User: The target is an Actinomycetes protein containing a microcin J25-processing protein McjB C-terminal domain, and the binder is a nanobody.

Target: MKARATALVKPAGNTFSGLPAAFSVLVAKVLGRQSPHRIRRVLTAVSRGARPATLAEAEAAHRAVLGSSVMMAGDGCLPRSIAVALLCRLRGRWPTWHVGAQIHPFRAHSWVVAEGVAVGETGDMSRWKSLITVGSQGDPR

Starting design: QLQLVESGGGLVQAGGSMRLSCAASRNPLMSLFGWHRQAPGKQRELVAKIFDRSTYYADSVKGRFTISRDNTKNTVYLQMNSLKVEDTAVYYCAATDFFPGGDYWGQGTQVTVSS

The two are predicted to dock like this:
Amino acid sequence: MKARATALVKPAGNTFSGLPAAFSVLVAKVLGRQSPHRIRRVLTAVSRGARPATLAEAEAAHRAVLGSSVMMAGDGCLPRSIAVALLCRLRGRWPTWHVGAQIHPFRAHSWVVAEGVAVGETGDMSRWKSLITVGSQGDPR
Amino acid sequence: QLQLVESGGGLVQAGGSMRLSCAASRNPLMSLFGWHRQAPGKQRELVAKIFDRSTYYADSVKGRFTISRDNTKNTVYLQMNSLKVEDTAVYYCAATDFFPGGDYWGQGTQVTVSS
Repeated sequence: MKARATALVKPAGNTFSGLPAAFSVLVAKVLGRQSPHRIRRVLTAVSRGARPATLAEAEAAHRAVLGSSVMMAGDGCLPRSIAVALLCRLRGRWPTWHVGAQIHPFRAHSWVVAEGVAVGETGDMSRWKSLITVGSQGDPR
Repeated sequence: QLQLVESGGGLVQAGGSMRLSCAASRNPLMSLFGWHRQAPGKQRELVAKIFDRSTYYADSVKGRFTISRDNTKNTVYLQMNSLKVEDTAVYYCAATDFFPGGDYWGQGTQVTVSS
């Protein structure tokens, strides 16, 4: 497999989609090992100047991240959500990024929202309370 | 993997104070910690949780219990004041680690409040 402007790395994406997605995932893995304060500060800074992502844009980034060969099965929700936001940013957009928890059962999760929709989530998101939010949709949080 | 070890439990008289500690085997800076308790014959219930500087307390312990975290010591604390007999339970430390992800529980520490 070789890199080129139009080549697909695998059915879910192409070489250009694959390279930015792979880069976003690698950066997300580094950032995901940092403190909550540092993650929030970095993502806040990175999000500046970006327009809000549409649902279609965020879903496309989500698919590209999941399809990336750098994204490992055991990496978890945090590097995934950060990578989706970073990939959107490389494309001039920003989804709202969240880290949150639910009480019963005691769980934590990280996700992105575009146009009010939690991207790639099929469960009942109403049980989740956001603890960290980084958005460009006019959300003051 | 993350291992959690509780300590500080024991016997205390009603009205007394006690501090529980939960030592973590590594410093998962991006994690949600909680204290749960289970009294004999009852369901396990959340007592307190902490993420970064945000805290939550069950109504039954508000104003009496304080959760805190010392990242330099990889330790989460539960300060329990004005203890009541109904606070008697096994107390568990729990954590959710977001990368690589996972839920972790300690072995539990017994707290017994006598009247």

How does the nanobody sit?

Advisor: All structures and binding effects here are a prediction model's informed guesses, not measurements. Numbering is sequential along each chain.

Binder L32, H36, K49 and A94 surround target F106, and binder D103 forms a salt bridge with target R107. Binder M30, F51 and F98 cover a hydrophobic patch around target V99. Binder L29 and F99 lie along the target's K29 to S35 stretch, while binder L46 and Y56 meet target I103.

User: What happens to binding with L to R at binder position 29?

Advisor: It likely drops sharply. In CDR1, L29 rests against target Q34 and S35, whereas the variant has no reliable placement. A long, charged side chain may fit poorly here.

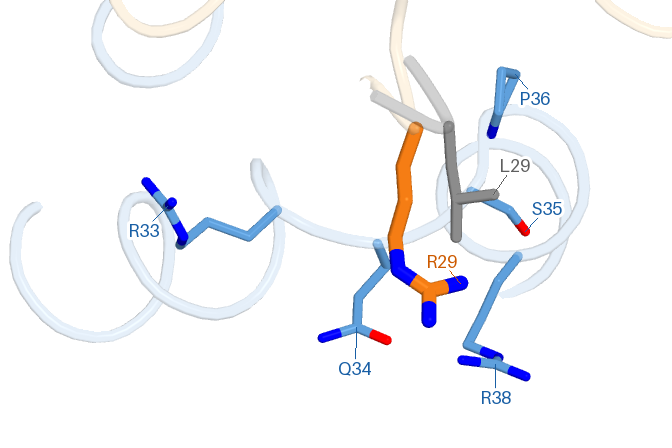
L to R at position 29 near target Q34 and S35, with the old side chain gray, the new one orange and target residues blue. These views use one predicted model apiece and draw its polar contacts as dashes; a bond that most other predictions lack is treated as absent in the text.

User: Does L to Y at position 32 tighten or loosen the modelled complex?

Advisor: It loosens the modelled complex greatly. This CDR1 leucine touches target F106 and A108. Tyrosine leaves the docking uncertain, perhaps because its ring needs more room.

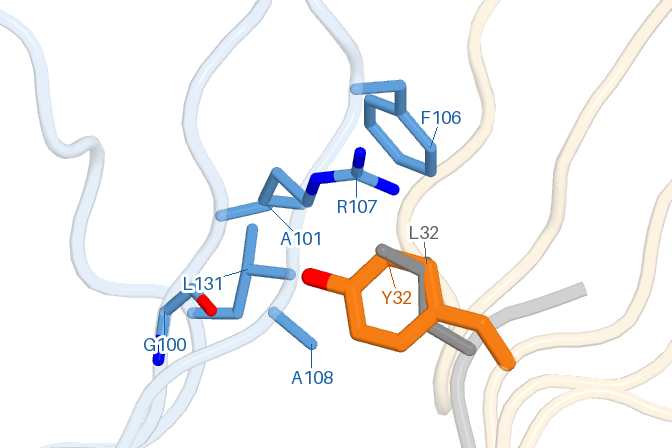
L to Y at position 32, near target F106 and A108.

User: Is D to L at position 103 a downgrade?

Advisor: No, a predicted upgrade, and it becomes the parent sequence. This CDR3 residue gives up its salt bridge but still touches target R107, and both it and binder T96 gain contact with target F106. Covering that ring plausibly outweighs the lost charge pair.

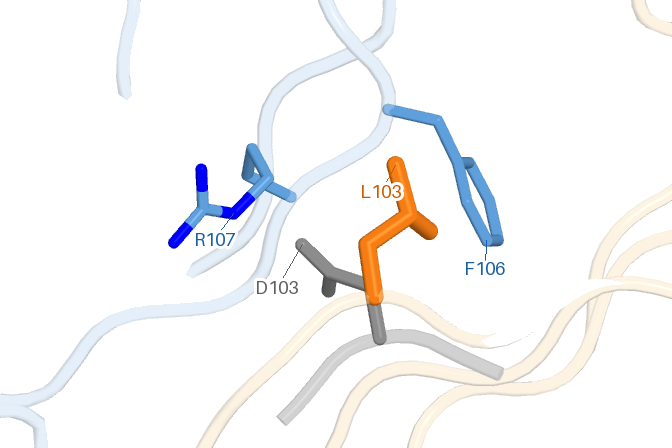
D to L at position 103, beside target F106 and R107.

User: How does binding respond to D to F at position 52?

Advisor: It likely stays put, so the parent sequence keeps D52. In CDR2, phenylalanine retains contact with target P36 and adds H37, R40 and I132. However, binder R53 now lies near target R40, and their repulsion may cancel the gain.

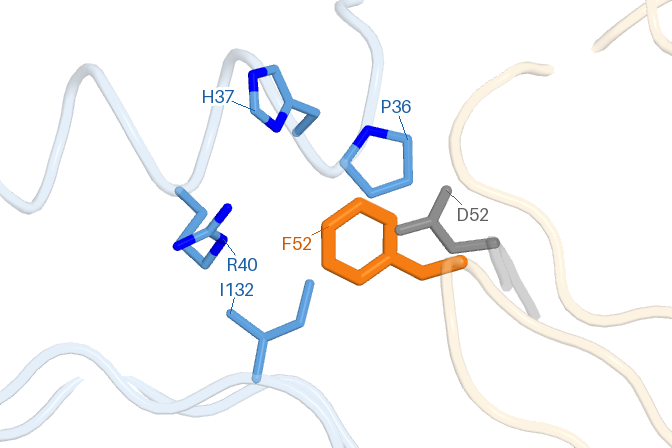
D to F at position 52, with target P36, H37, R40 and I132.

User: Do F to L at position 33 and G to R at position 101 together tighten or loosen the complex?

Advisor: They loosen it severely in the model, leaving no dependable pose. Beforehand, F33 in CDR1 only grazes target F106, and G101 in CDR3 grazes target D75. Such light contacts don't explain the loss, and neither mutation can be singled out.

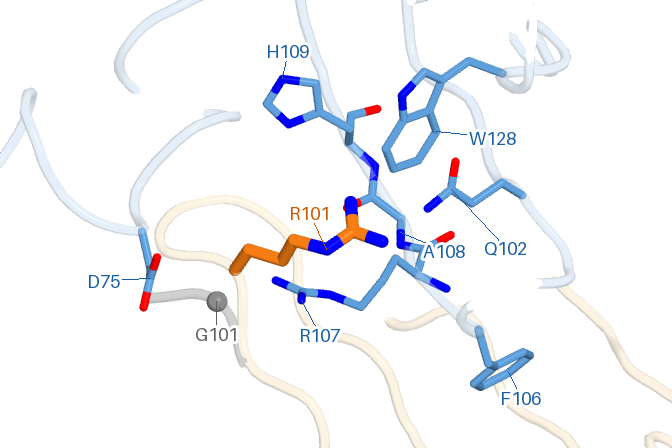
G to R at position 101, overlaid on the parent's pose near target D75 and R107.

User: Should G to Y at position 34 count as a downgrade?

Advisor: Yes, a large predicted one. Binder G34 just brushes target F106, and the variant cannot be placed with confidence. Having no side chain, glycine may leave space that the target's ring needs.

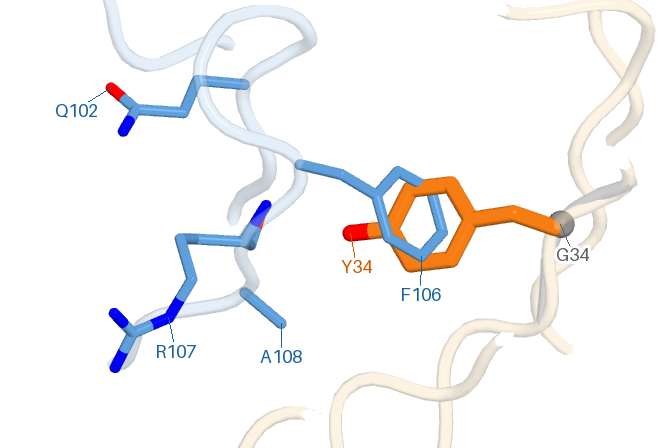
G to Y at position 34, overlaid on the parent's pose near target F106.

User: What happens to binding with F to H at position 51?

Advisor: It likely falls steeply. This CDR2 phenylalanine lies against target P36, V99, L131 and I132, all nonpolar. Histidine yields no convincing arrangement, suggesting that a polar ring suits this patch poorly.

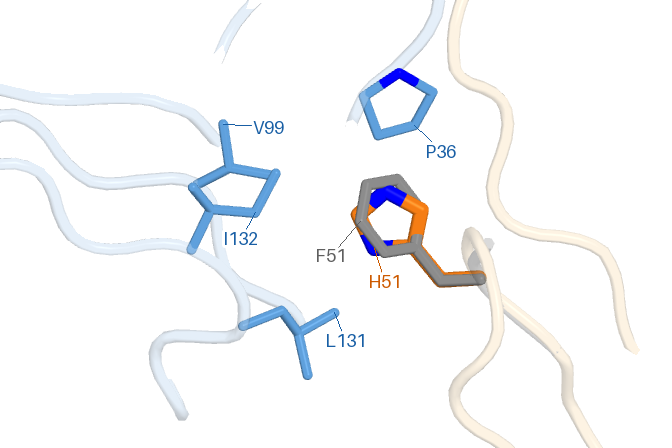
F to H at position 51, overlaid on the parent's pose among target P36, V99, L131 and I132.

User: Is the complex tighter or looser with L to F at position 29 plus F to Q at position 99?

Advisor: It is predicted to be looser. Binder residue 29 trades target Q34 and S35 for glancing contact with R33 and P36. In CDR3, F99 leans on target K29, R33 and P79, whereas glutamine merely skims target G76. Both sites lose packing, so either could contribute.

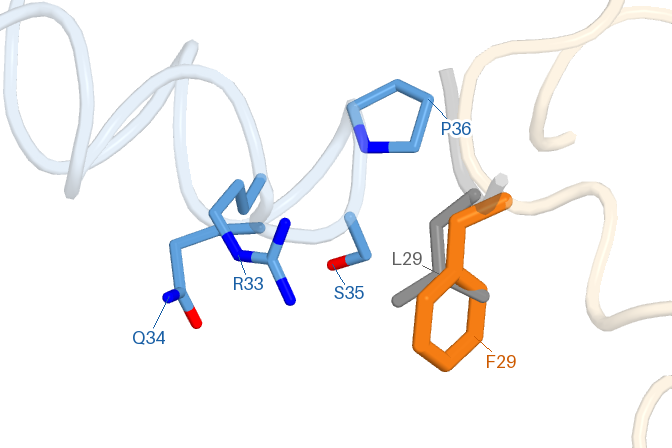
L to F at position 29, beside target R33 through P36.

User: Is A to W at position 94 a step down from the parent sequence?

Advisor: Yes, a big step down in the prediction. A94, at the base of CDR3, touches target F106. Tryptophan leaves the pose unresolved, probably by filling the space that ring occupies.

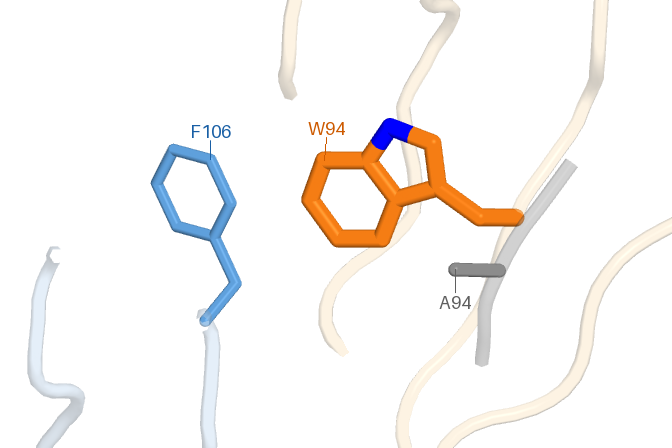
A to W at position 94, beside target F106.

User: What do Y to I at position 56 and L to M at position 103 do to binding?

Advisor: It likely goes far down. In CDR2, Y56 meets target I103, but isoleucine finds no lasting partner. Binder M103 keeps target F106 and loses R107. The two mutations' effects cannot be separated.

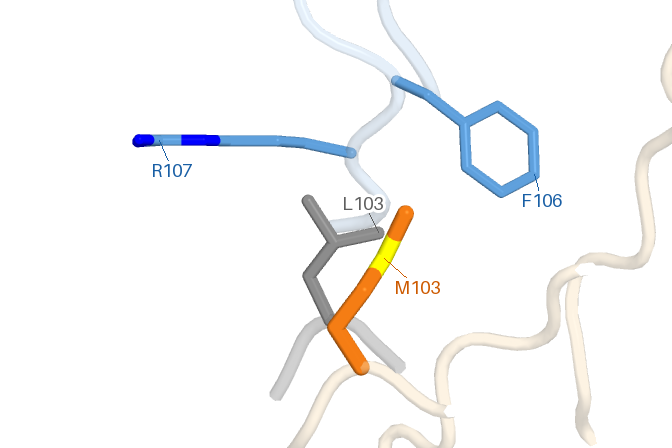
L to M at position 103, with target F106 and R107.

User: Does L to F at position 29 alone tighten or loosen the complex?

Advisor: It greatly loosens the modelled complex. Leucine's fit against target Q34 and S35 gives way to uncertain docking, so the ring may be too bulky. The contacts don't explain why it fares less badly alongside binder Q99.

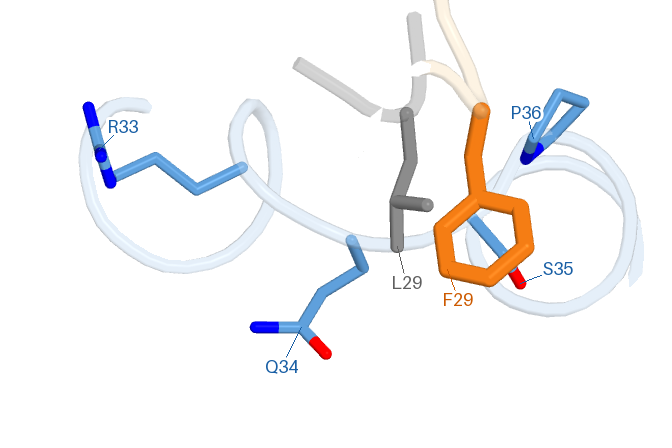
L to F at position 29, near target Q34 and S35.

User: Would L to T at position 29 be a downgrade?

Advisor: Yes, a predicted downgrade. Threonine touches target R33 instead of Q34 and S35. Taken with arginine and phenylalanine, this suggests the site prefers leucine's medium-sized, aliphatic shape.

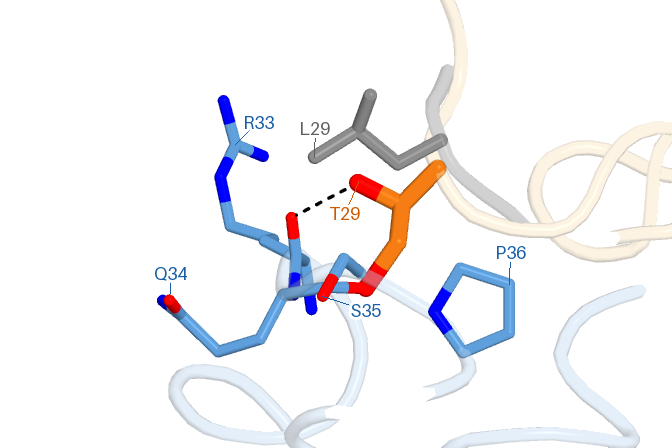
L to T at position 29, near target R33, Q34 and S35.

User: What happens to binding with F to I at position 98?

Advisor: It likely drops a long way. In CDR3, F98 nestles among target C77, L78, V99, A108, H109 and S110. The variant has no trustworthy pose, possibly because isoleucine is shorter and branches next to the backbone.

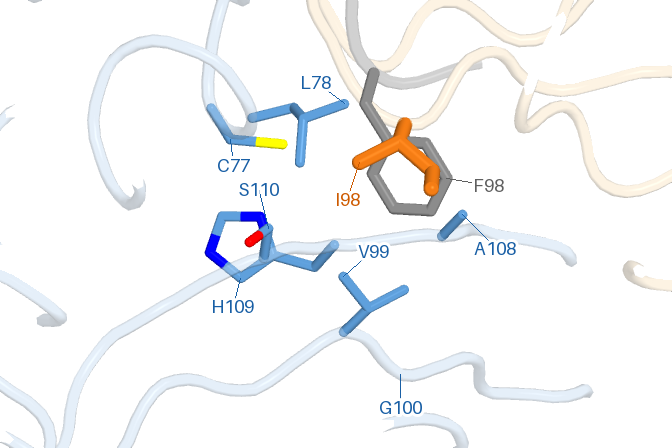
F to I at position 98, overlaid on the parent's pose near target L78, V99 and A108.

User: Does F to M at position 98 tighten or loosen the complex?

Advisor: It tightens the modelled complex greatly and joins L103 in the parent sequence. Methionine keeps the same neighbors and adds backbone-to-backbone hydrogen bonds with target C77 and L78. Binder F99 also gains contact with target G32, D75 and L78. A flexible, unbranched chain may fill the pocket while letting the loop settle closer.

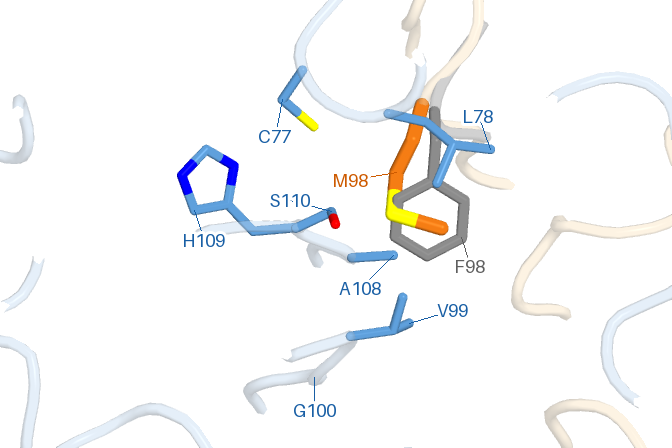
F to M at position 98, among target C77, L78, V99 and A108.

User: Is F to V at position 33 with F to G at position 99 a downgrade?

Advisor: Yes, a severe one by prediction, with no clear placement. Binder F33 hardly reaches target F106, but binder F99 contacts target K29, G32, R33, D75, L78 and P79, and its backbone hydrogen-bonds to R33. Losing that ring could be costly, though the valine may also matter.

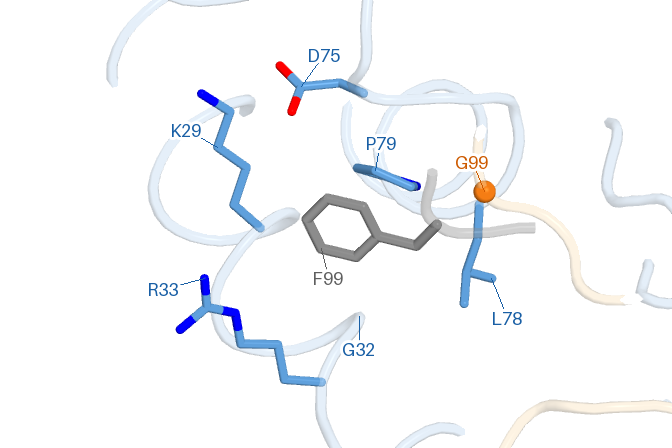
F to G at position 99, near target K29, R33 and P79.

User: How does binding change with T to D at position 96 and G to D at position 101?

Advisor: It likely goes up, and both CDR3 mutations enter the parent sequence. Binder T96 touches target F106, R107 and A108, while D96 lies against R107 and hydrogen-bonds to the A108 backbone. Binder G101 has no stable contact, while D101 meets target G76 and hydrogen-bonds to the C77 backbone. Binder L32 also gains target R107, and binder M98 loses target S110. Aspartate readily accepts hydrogen bonds from backbone amides, which may explain the gain, but neither mutation earns credit alone.

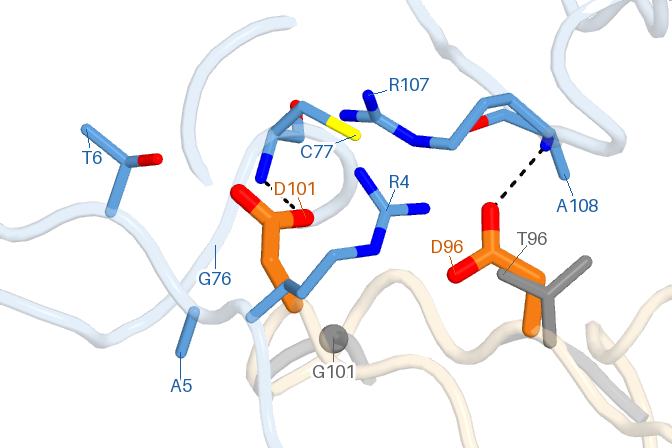
T to D at position 96 and G to D at position 101, with target G76, C77, R107 and A108.

User: Does M to I at position 98 now tighten or loosen the complex?

Advisor: It loosens the modelled complex, so M98 stays. Isoleucine keeps the backbone hydrogen bond with target L78 but loses the one with C77, along with contact with target V99 and H109. Binder F99 loses its bond to target R33, binder D101 leaves target G76, and binder K49 trades target F106 for a hydrogen bond to the Q102 backbone. Again, a short, branched side chain seems to seat the loop less well.

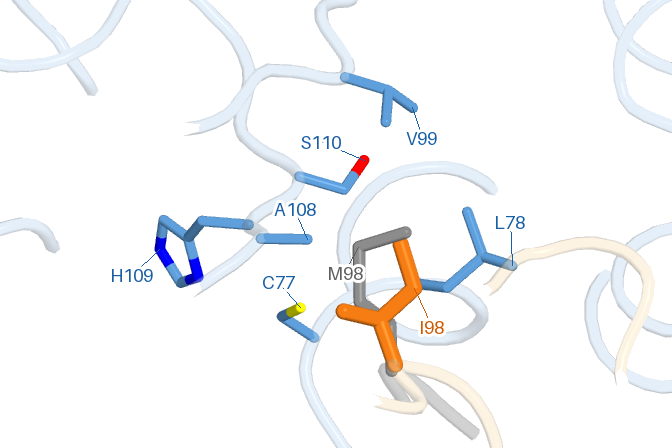
M to I at position 98, among target C77, L78, V99 and H109.

User: Which design is best overall, and what does this target want?

Advisor: The best carries D96, M98, D101 and L103, all in CDR3, and is predicted to bind far better than the start, with a confidently modelled interface.

Final design: QLQLVESGGGLVQAGGSMRLSCAASRNPLMSLFGWHRQAPGKQRELVAKIFDRSTYYADSVKGRFTISRDNTKNTVYLQMNSLKVEDTAVYYCAADDMFPDGLYWGQGTQVTVSS

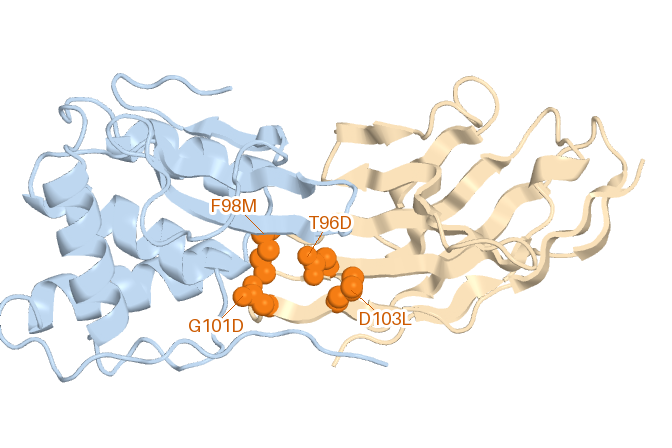
The whole final complex, with the target pale blue, the binder pale orange and side chains that differ from the start as orange spheres.

The predictions favor a snug pocket for target F106, with leucines at binder positions 32 and 103 and small residues at 34 and 94. Over the hydrophobic patch around target V99, they favor binder F51 and flexible M98, alongside the unvaried M30. They also favor hydrogen bonds to the target's backbone at C77, L78 and A108, supplied by the binder's M98 backbone and the D96 and D101 pair. Binder L29 is worth keeping, as are aromatic Y56 and F99, though evidence for those two comes only from paired mutations.

The predictions argue against large rings at binder positions 32, 34 and 94, histidine at 51, isoleucine at 98, and arginine, phenylalanine or threonine at 29.